Interviewer: The target is the pyrophosphatase PpaX from Bacillales, with this sequence: MSTIQAVLFDFDGTLADTLPLSFKAFRAVFLKYEGKTLTDAEIVQTFGPTEEEIITKYLSNPAHVDEAVEYYYEVFEKDFQKHVQVSESIQNLISKLWDLQIPMVIITGKSRRCLDICLRNLELDVFFAATITGDEVERSKPDPEGIFKAVQLLSLSTSDVVFVGDSDADIAAGKSAQVFTIGAHWFDTVQNAQFGVEPDDIYTRPDQLIALVIGKGN

The starting design is this minibinder: MLSEEEIEELLKAFRKELRRVLLAVKEEDPEVDIVDLYRAIQKTYREIRQKILTEDKSPEEYLELIKEVAPILKEEILEESARKRAQ

A model of the two together, with the target as the first chain:
Amino acid sequence: MSTIQAVLFDFDGTLADTLPLSFKAFRAVFLKYEGKTLTDAEIVQTFGPTEEEIITKYLSNPAHVDEAVEYYYEVFEKDFQKHVQVSESIQNLISKLWDLQIPMVIITGKSRRCLDICLRNLELDVFFAATITGDEVERSKPDPEGIFKAVQLLSLSTSDVVFVGDSDADIAAGKSAQVFTIGAHWFDTVQNAQFGVEPDDIYTRPDQLIALVIGKGN
Amino acid sequence: MLSEEEIEELLKAFRKELRRVLLAVKEEDPEVDIVDLYRAIQKTYREIRQKILTEDKSPEEYLELIKEVAPILKEEILEESARKRAQ
């Protein structure tokens, strides 16, 4: 890898931690519409699809799905500021890459609607050249489709970019695309997690990514 | 001569203005090319940042410049987007 011309990011667990809020919103939906109180582990087992797809799949009464989806986003957005913040180190990373004129792209399993709520509330939308969401791909991570879309949109090749993610699905997607792939272990909630798929490197601080980009001729 | 803190506060204010331009363009022209929009915003950011770093003006003069640039940039982007679709 010579010069890094763009950085591709997962969102959850990489740029911001929205999982506690997602758990709260899903738990509220399943309690109201199914009379069930789910654990975090039980909610995680539904993951893969977008939020609306999960609700559609797991609600027993299809007539309630539209209402339940609206309730999910009502809970999600109402409590957003209480649960989700962008750390100073992530703010510095984003600002520095922006100042270096390095295009940034988000590749996420979240739906377009969910990501738009996040970026609006975090005031981050100006920084990203594109965002590619779970409902905008046919095959979600670990499939590399989203990475290929990002590279194509930017008129780059896979050798020109780096992909940063915090999950095995992220690492598998990046390796499958033959993109230099960094495992991000920089949130407190990710400590001790081992990657089941070997990333090209593991960073514990966002400033390590800044150093990589500068060191590759930027 | 501006301090590092003064420079960062100006750049934060400028990024907020550019965010308003981004959102306004997307609302007024949903067919805008997103990469073109991003590049126009980033180009303007770079030009103003370079002025802030190399010229010797007051924070108030830069805040005035930022406020003048944002609406001009918005109209330029909208005009270029419309022009591209007419071709």

Designer: Every structure here is predicted, and every binding outcome is inferred from those predictions rather than measured.

Interviewer: Gln42, on the binder's second helix, rests against the target's Trp98 and Gln101. Would Gln42→Glu help or hurt the interaction?

Designer: It is predicted to hurt, and the variant cannot be placed reliably on the target. Glutamate has nearly the shape of glutamine, so the likely trouble is its negative charge or its lack of a hydrogen-bond donor. The starting design remains the template, the best so far and the basis for comparison.

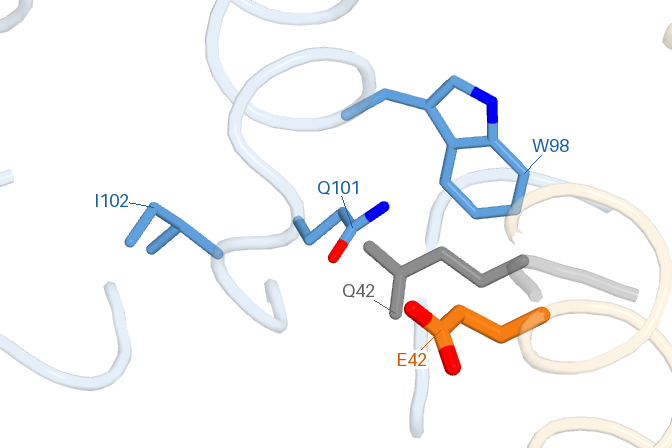
Gln42→Glu, with the old side chain in gray, the new one in orange and the target's Trp98, Gln101 and Ile102 in blue. Only one of the repeated predictions is pictured each time, with dashes for its possible hydrogen bonds; a bond that most other predictions lack is treated as absent in the text.

Interviewer: On the binder's first helix, Arg15 lies against the target's Phe127. Hypothetically, would Arg15→Trp make binding worse or better?

Designer: Far worse, according to the prediction, and no convincing bound arrangement emerges. Tryptophan might seem a natural partner for phenylalanine, but its broad, rigid rings may not fit where arginine's flexible chain does.

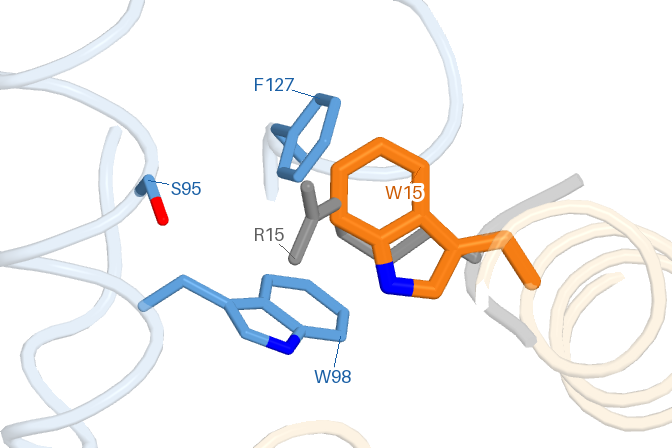
Arg15→Trp beside the target's Ser95, Trp98 and Phe127.

Interviewer: Arg19, on the same helix, forms a salt bridge with the target's Asp125, touches Glu123 and hydrogen-bonds to the backbone of Arg120. Should I prioritize Arg19→Met?

Designer: No, predicted binding falls, and the binder's placement becomes uncertain. Methionine is long and flexible but has neither a charge nor a donor group, so it presumably cannot serve this acidic patch.

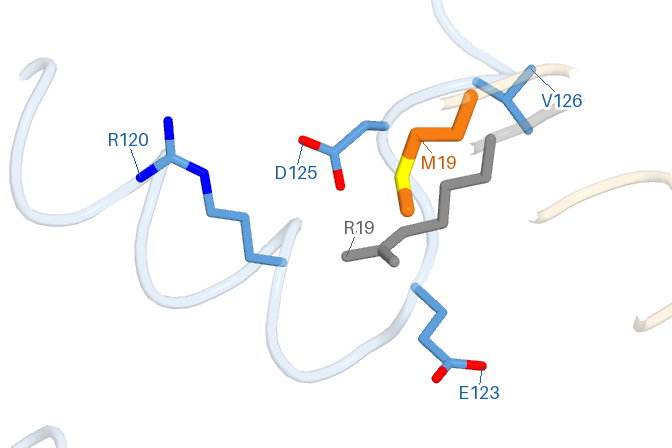
Arg19→Met with the target's Arg120, Glu123, Asp125 and Val126.

Interviewer: Tyr45, on the binder's second helix, touches the target's Trp98 and Asp99 and hydrogen-bonds to the latter. How does Tyr45→Gln affect the thermodynamic favourability of binding?

Designer: It is expected to go down. Glutamine still meets Trp98 but loses touch with Asp99. Without the aromatic ring, it probably also offers Trp98 a poorer surface to lie against.

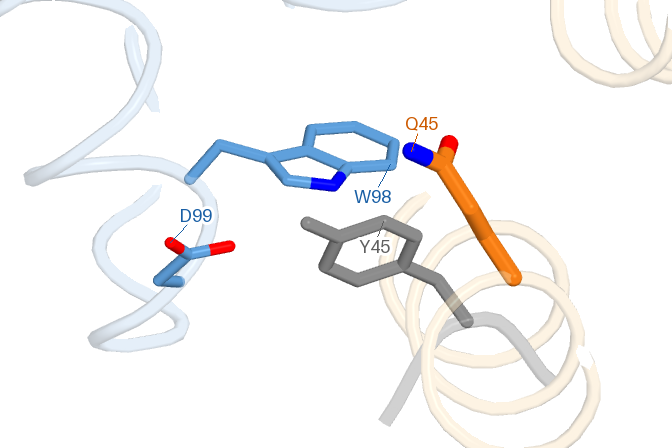
Tyr45→Gln alongside the target's Trp98 and Asp99.

Interviewer: Back at the binder's Gln42, next to the target's Trp98 and Gln101, would Gln42→Trp help or hurt?

Designer: It hurts predicted binding badly. There is no dependable complex to inspect, but a reasonable inference is that tryptophan is too bulky to let the helix sit close to the target.

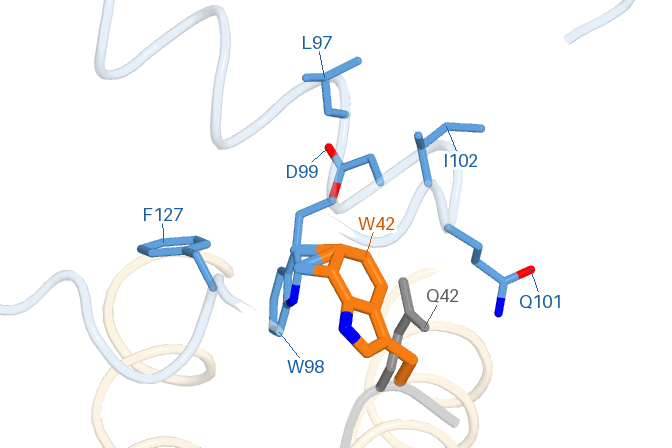
Gln42→Trp among target residues including Trp98, Gln101, Ile102 and Phe127.

Interviewer: Would the binder be better or worse with Arg15→Pro, at the first-helix position touching the target's Phe127?

Designer: Much worse in the modelling, with no well-defined way of binding. Proline lacks the backbone hydrogen that helical bonding needs and tends to kink a helix, so it may disturb the structure that also presents the binder's Arg19.

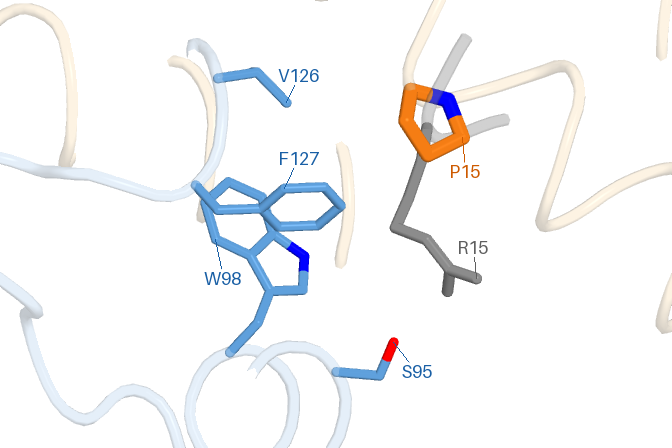
Arg15→Pro near the target's Ser95, Trp98, Val126 and Phe127.

Interviewer: The binder's Tyr45 has that contact with the target's Trp98 and the hydrogen bond to Asp99. Is Tyr45→Trp worth prioritizing?

Designer: There is no particular reason to, since predicted binding is about the same, and the template keeps tyrosine. Tryptophan holds on to Trp98 and gives up Asp99, while the binder's Arg19 picks up a contact with the target's Val126. That suggests an aromatic face matters more here than the hydrogen bond, although the added contact could be compensating.

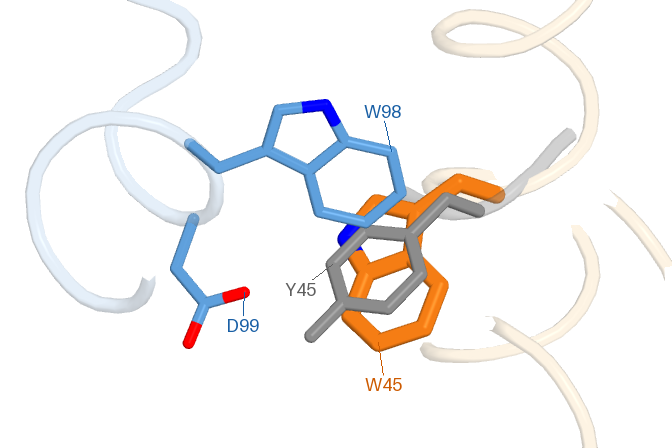
Tyr45→Trp with the target's Trp98 and Asp99.

Interviewer: What does Gln42→Tyr do to the favourability of binding, where the binder's glutamine meets the target's Trp98 and Gln101?

Designer: Computed favourability drops sharply, and the binder finds no clear seat. Tyrosine can donate a hydrogen bond, but only from the far end of a large ring. As with tryptophan at this position, crowding is the likely problem.

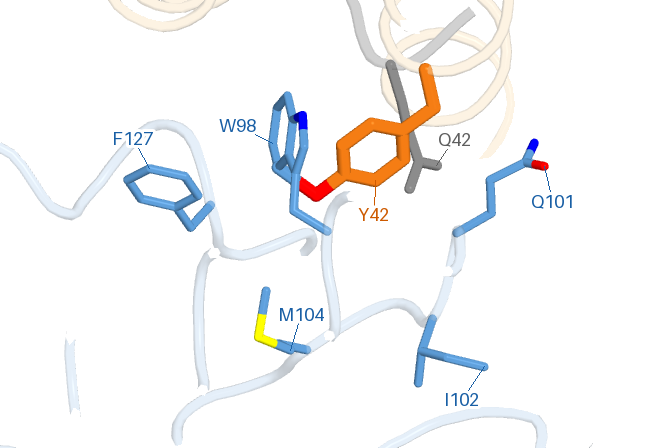
Gln42→Tyr amid target residues including Trp98, Gln101, Ile102 and Met104.

Interviewer: Tyr38, on the binder's second helix, nestles against the target's Trp98, Pro103, Phe128 and Ala129. Does Tyr38→Ile help or hurt?

Designer: It is expected to hurt, and the resulting complex is too uncertain to read contacts from. Isoleucine is hydrophobic, but being short and branched, it probably cannot span the surface that the ring covers.

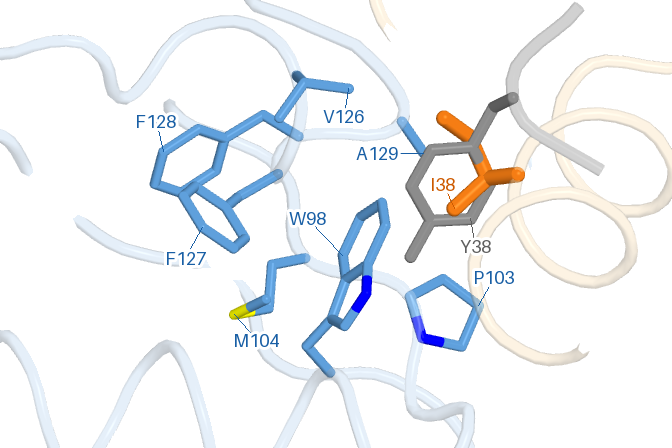
Tyr38→Ile with target residues including Trp98, Pro103, Phe128 and Ala129.

Interviewer: Farther along that binder helix, Arg46 leans on Gln101 in a target loop. Would Arg46→Gln make binding worse or better?

Designer: Far better, by prediction, and this variant becomes the template. Gln46 keeps the Gln101 contact and adds hydrogen bonds to the target's backbone at Trp98 and Asp99. Those residues lie near the end of a helix, where carbonyl oxygens are often free to accept a donor. The shorter amide side chain seems better placed to meet them than arginine is.

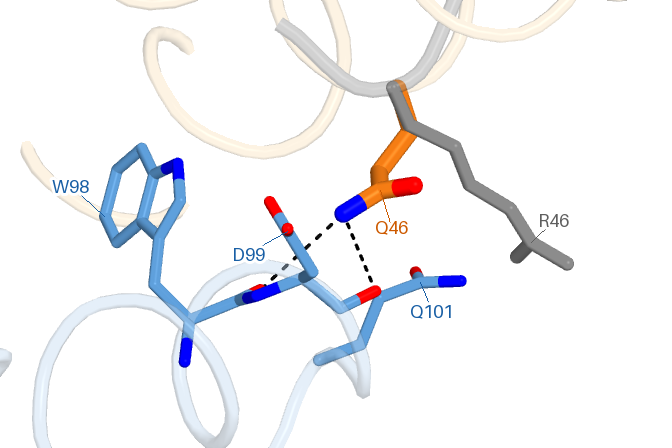
Arg46→Gln beside the target's Trp98, Asp99 and Gln101.

Interviewer: Asp33 sits in a binder loop and has no consistent contact with the target. Should I prioritize adding Asp33→Asn?

Designer: Not especially, as modelled binding is essentially unchanged. Asparagine makes no lasting contact either, so the charge here probably matters little to the target. The template keeps Asp33.

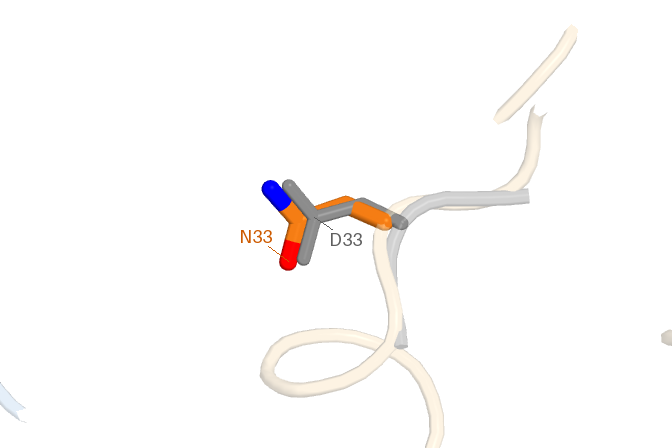
Asp33→Asn, with no target residue close enough to be drawn.

Interviewer: The binder's Arg15 still lies against the target's Phe127. How is the favourability of binding affected by Arg15→Val?

Designer: It goes up in the prediction, so the template now carries Val15 along with Gln46. Valine touches the same Phe127, so the contacts alone don't explain the gain. A compact hydrophobic group may suit that ring better than a long, charged chain, without tryptophan's bulk or proline's disruption of the backbone.

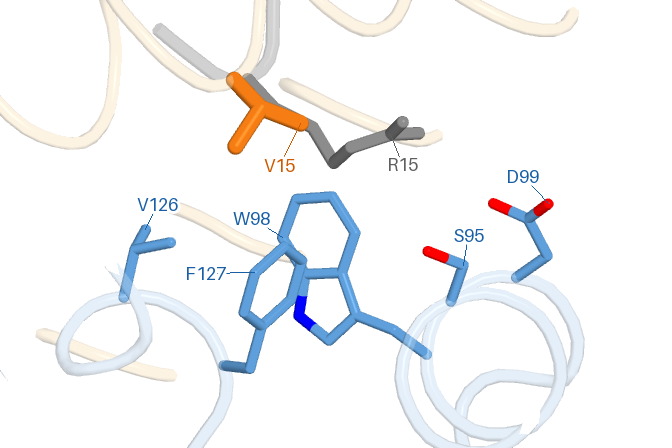
Arg15→Val near target residues including Trp98, Val126 and Phe127.

Interviewer: In this template, Tyr45 lies on the target's Trp98 and hydrogen-bonds to Asp99. Would Tyr45→Leu help or hurt?

Designer: It is predicted to hurt a great deal, leaving no trustworthy bound structure. Leucine removes both the ring and the hydroxyl. Because tryptophan is tolerated without the hydrogen bond, albeit in the starting design, I suspect the ring is the greater loss.

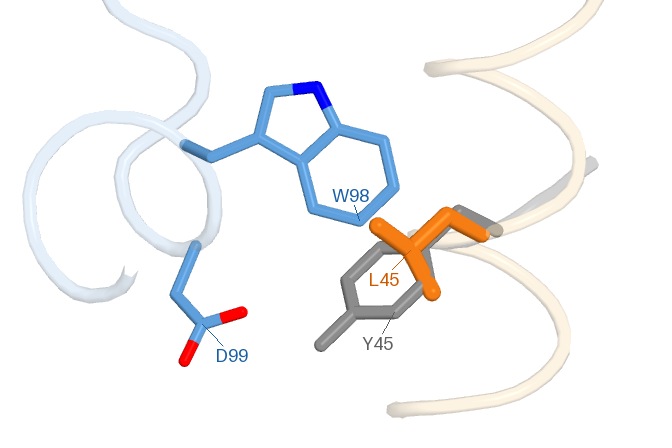
Tyr45→Leu, laid onto the template's pose, with the target's Trp98 and Asp99.

Interviewer: The binder's Arg19 now touches the target's Val126 as well as Glu123, and still has its Asp125 salt bridge and its bond to the Arg120 backbone. Is binding better or worse with Arg19→Lys?

Designer: Worse, as computed. Lysine keeps the backbone hydrogen bond and still touches Asp125, but the salt bridge goes, as do the contacts with Glu123 and Val126. Positive charge alone appears insufficient, probably because arginine's broad guanidinium group can engage backbone and carboxylate together.

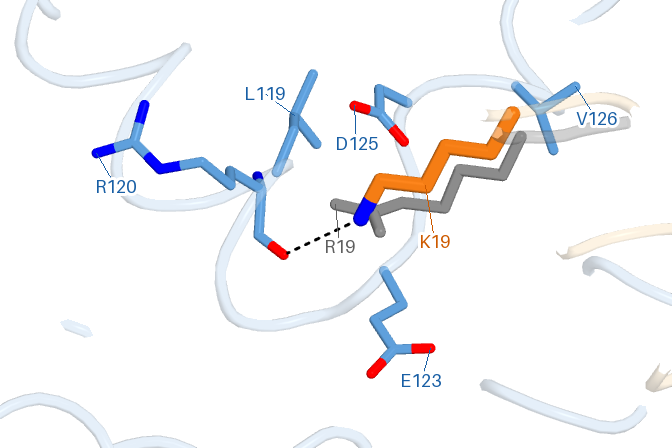
Arg19→Lys with the target's Leu119, Arg120, Glu123, Asp125 and Val126.

Interviewer: In the current template, Gln42 hydrogen-bonds to the backbone of the target's Trp98, besides touching that residue and Gln101. Does Gln42→Trp deserve priority in this setting?

Designer: No, expected binding falls steeply, and again the complex is poorly defined. The mutations at binder positions 15 and 46 apparently make no room for a large ring, and now there is also a backbone hydrogen bond to lose.

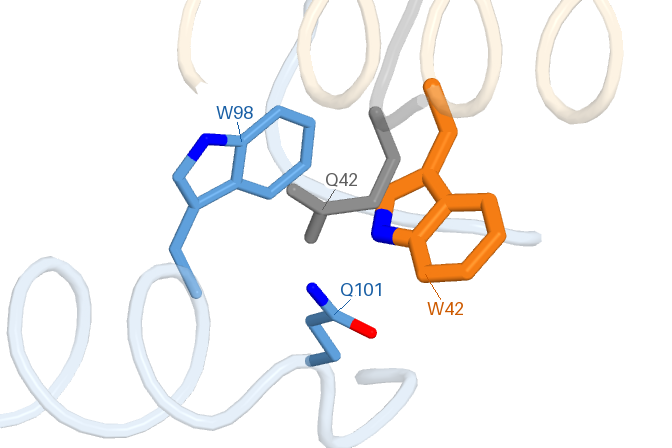
Gln42→Trp next to the target's Trp98 and Gln101.

Interviewer: Returning to the binder's Tyr45, partner of the target's Trp98 and Asp99, what happens to favourability with Tyr45→Ile?

Designer: The prediction has it going far down, with no settled position for the binder. Like leucine, isoleucine is hydrophobic but lacks a flat face, which supports the idea that Trp98 prefers an aromatic neighbour here.

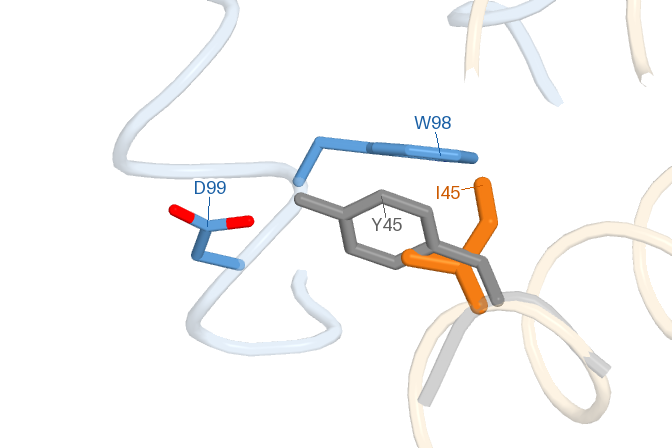
Tyr45→Ile, superimposed on the template's pose, beside the target's Trp98 and Asp99.

Interviewer: Gln42→Ile replaces the binder amide that touches the target's Gln101 and bonds to its Trp98 backbone. Would that help or hurt?

Designer: It hurts modelled binding severely. Isoleucine still touches Trp98 and Gln101, but cannot make the hydrogen bond. The binder's Gln46 also loses its own bond to the Trp98 backbone and its contact with Gln101. The binder's Tyr38 gains contact with the target's Phe127, including a backbone hydrogen bond, but that does not make up the difference. The branched side chain may shift the helix and spoil its neighbour's fit.

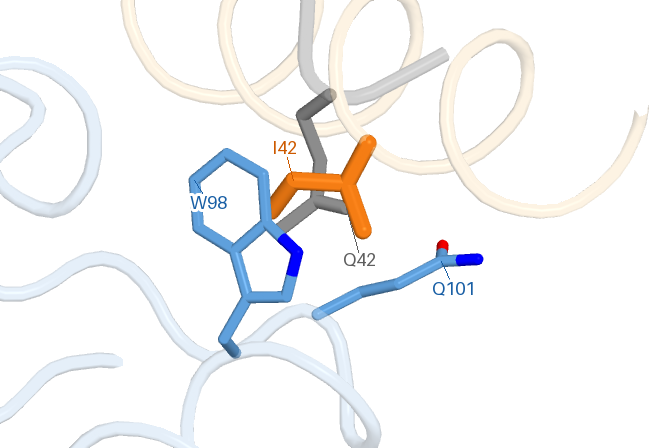
Gln42→Ile with the target's Trp98 and Gln101.

Interviewer: And Gln42→Asn, which shortens that same side chain facing the target's Trp98 and Gln101: worse or better?

Designer: Predicted binding is worse, though the drop is smaller than with isoleucine. Asparagine preserves the Trp98 contact and the backbone hydrogen bond, but no longer touches Gln101. The amide seems to supply suitable chemistry, with glutamine's extra length needed to complete the fit. The template keeps Gln42.

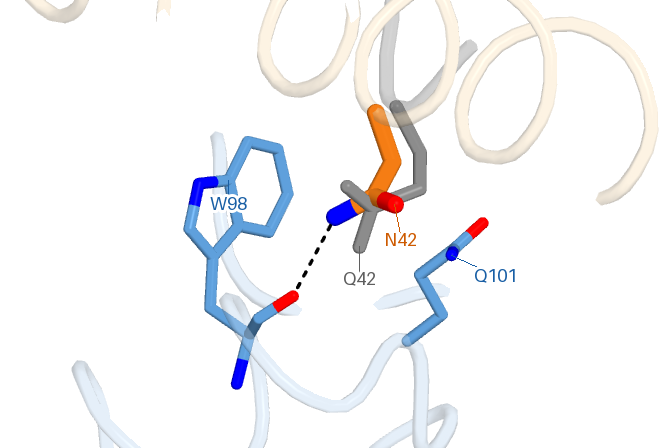
Gln42→Asn alongside the target's Trp98 and Gln101.

Interviewer: Which design comes out best overall?

Designer: The one carrying Arg46→Gln and Arg15→Val, with this sequence: MLSEEEIEELLKAFVKELRRVLLAVKEEDPEVDIVDLYRAIQKTYQEIRQKILTEDKSPEEYLELIKEVAPILKEEILEESARKRAQ

It is predicted to bind far better than the starting design, and its interface is modelled with confidence. In that complex, the binder's Arg49 also forms a salt bridge with the target's Asp99, though no variant isolates its contribution.

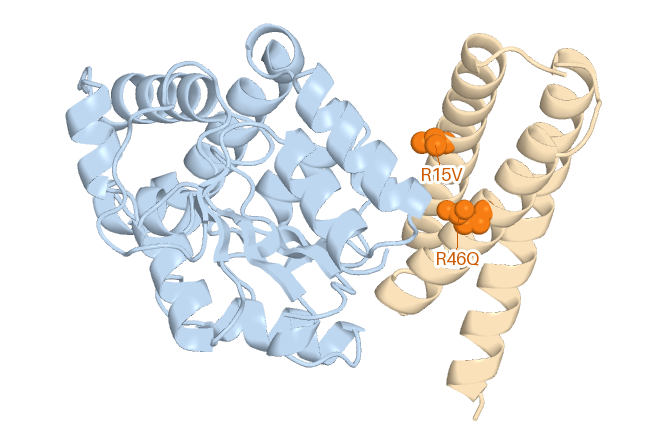
The whole final complex, with the target in pale blue, the binder in pale orange and the side chains changed by Arg15→Val and Arg46→Gln as orange spheres.

Interviewer: So what does this target want from a binder?

Designer: The predictions favour a second helix that gathers around the target's Trp98 and bonds to the nearby backbone. That means tyrosine at binder position 38, an aromatic ring at 45, either tyrosine or tryptophan, and glutamine at both 42 and 46. On the first helix, they favour a compact valine at 15 against the target's Phe127, and arginine at 19 for the target's Asp125 and the Arg120 backbone. The binder's Leu22 and Ile41 add packing, but no variant tests them.

They disfavour replacing the aromatic rings with branched aliphatic side chains, or with glutamine at 45. They also argue against tryptophan or proline at 15, and methionine or lysine at 19. Position 42 looks especially exacting: an acid or a shorter amide lowers predicted binding, and a large ring or isoleucine lowers it greatly.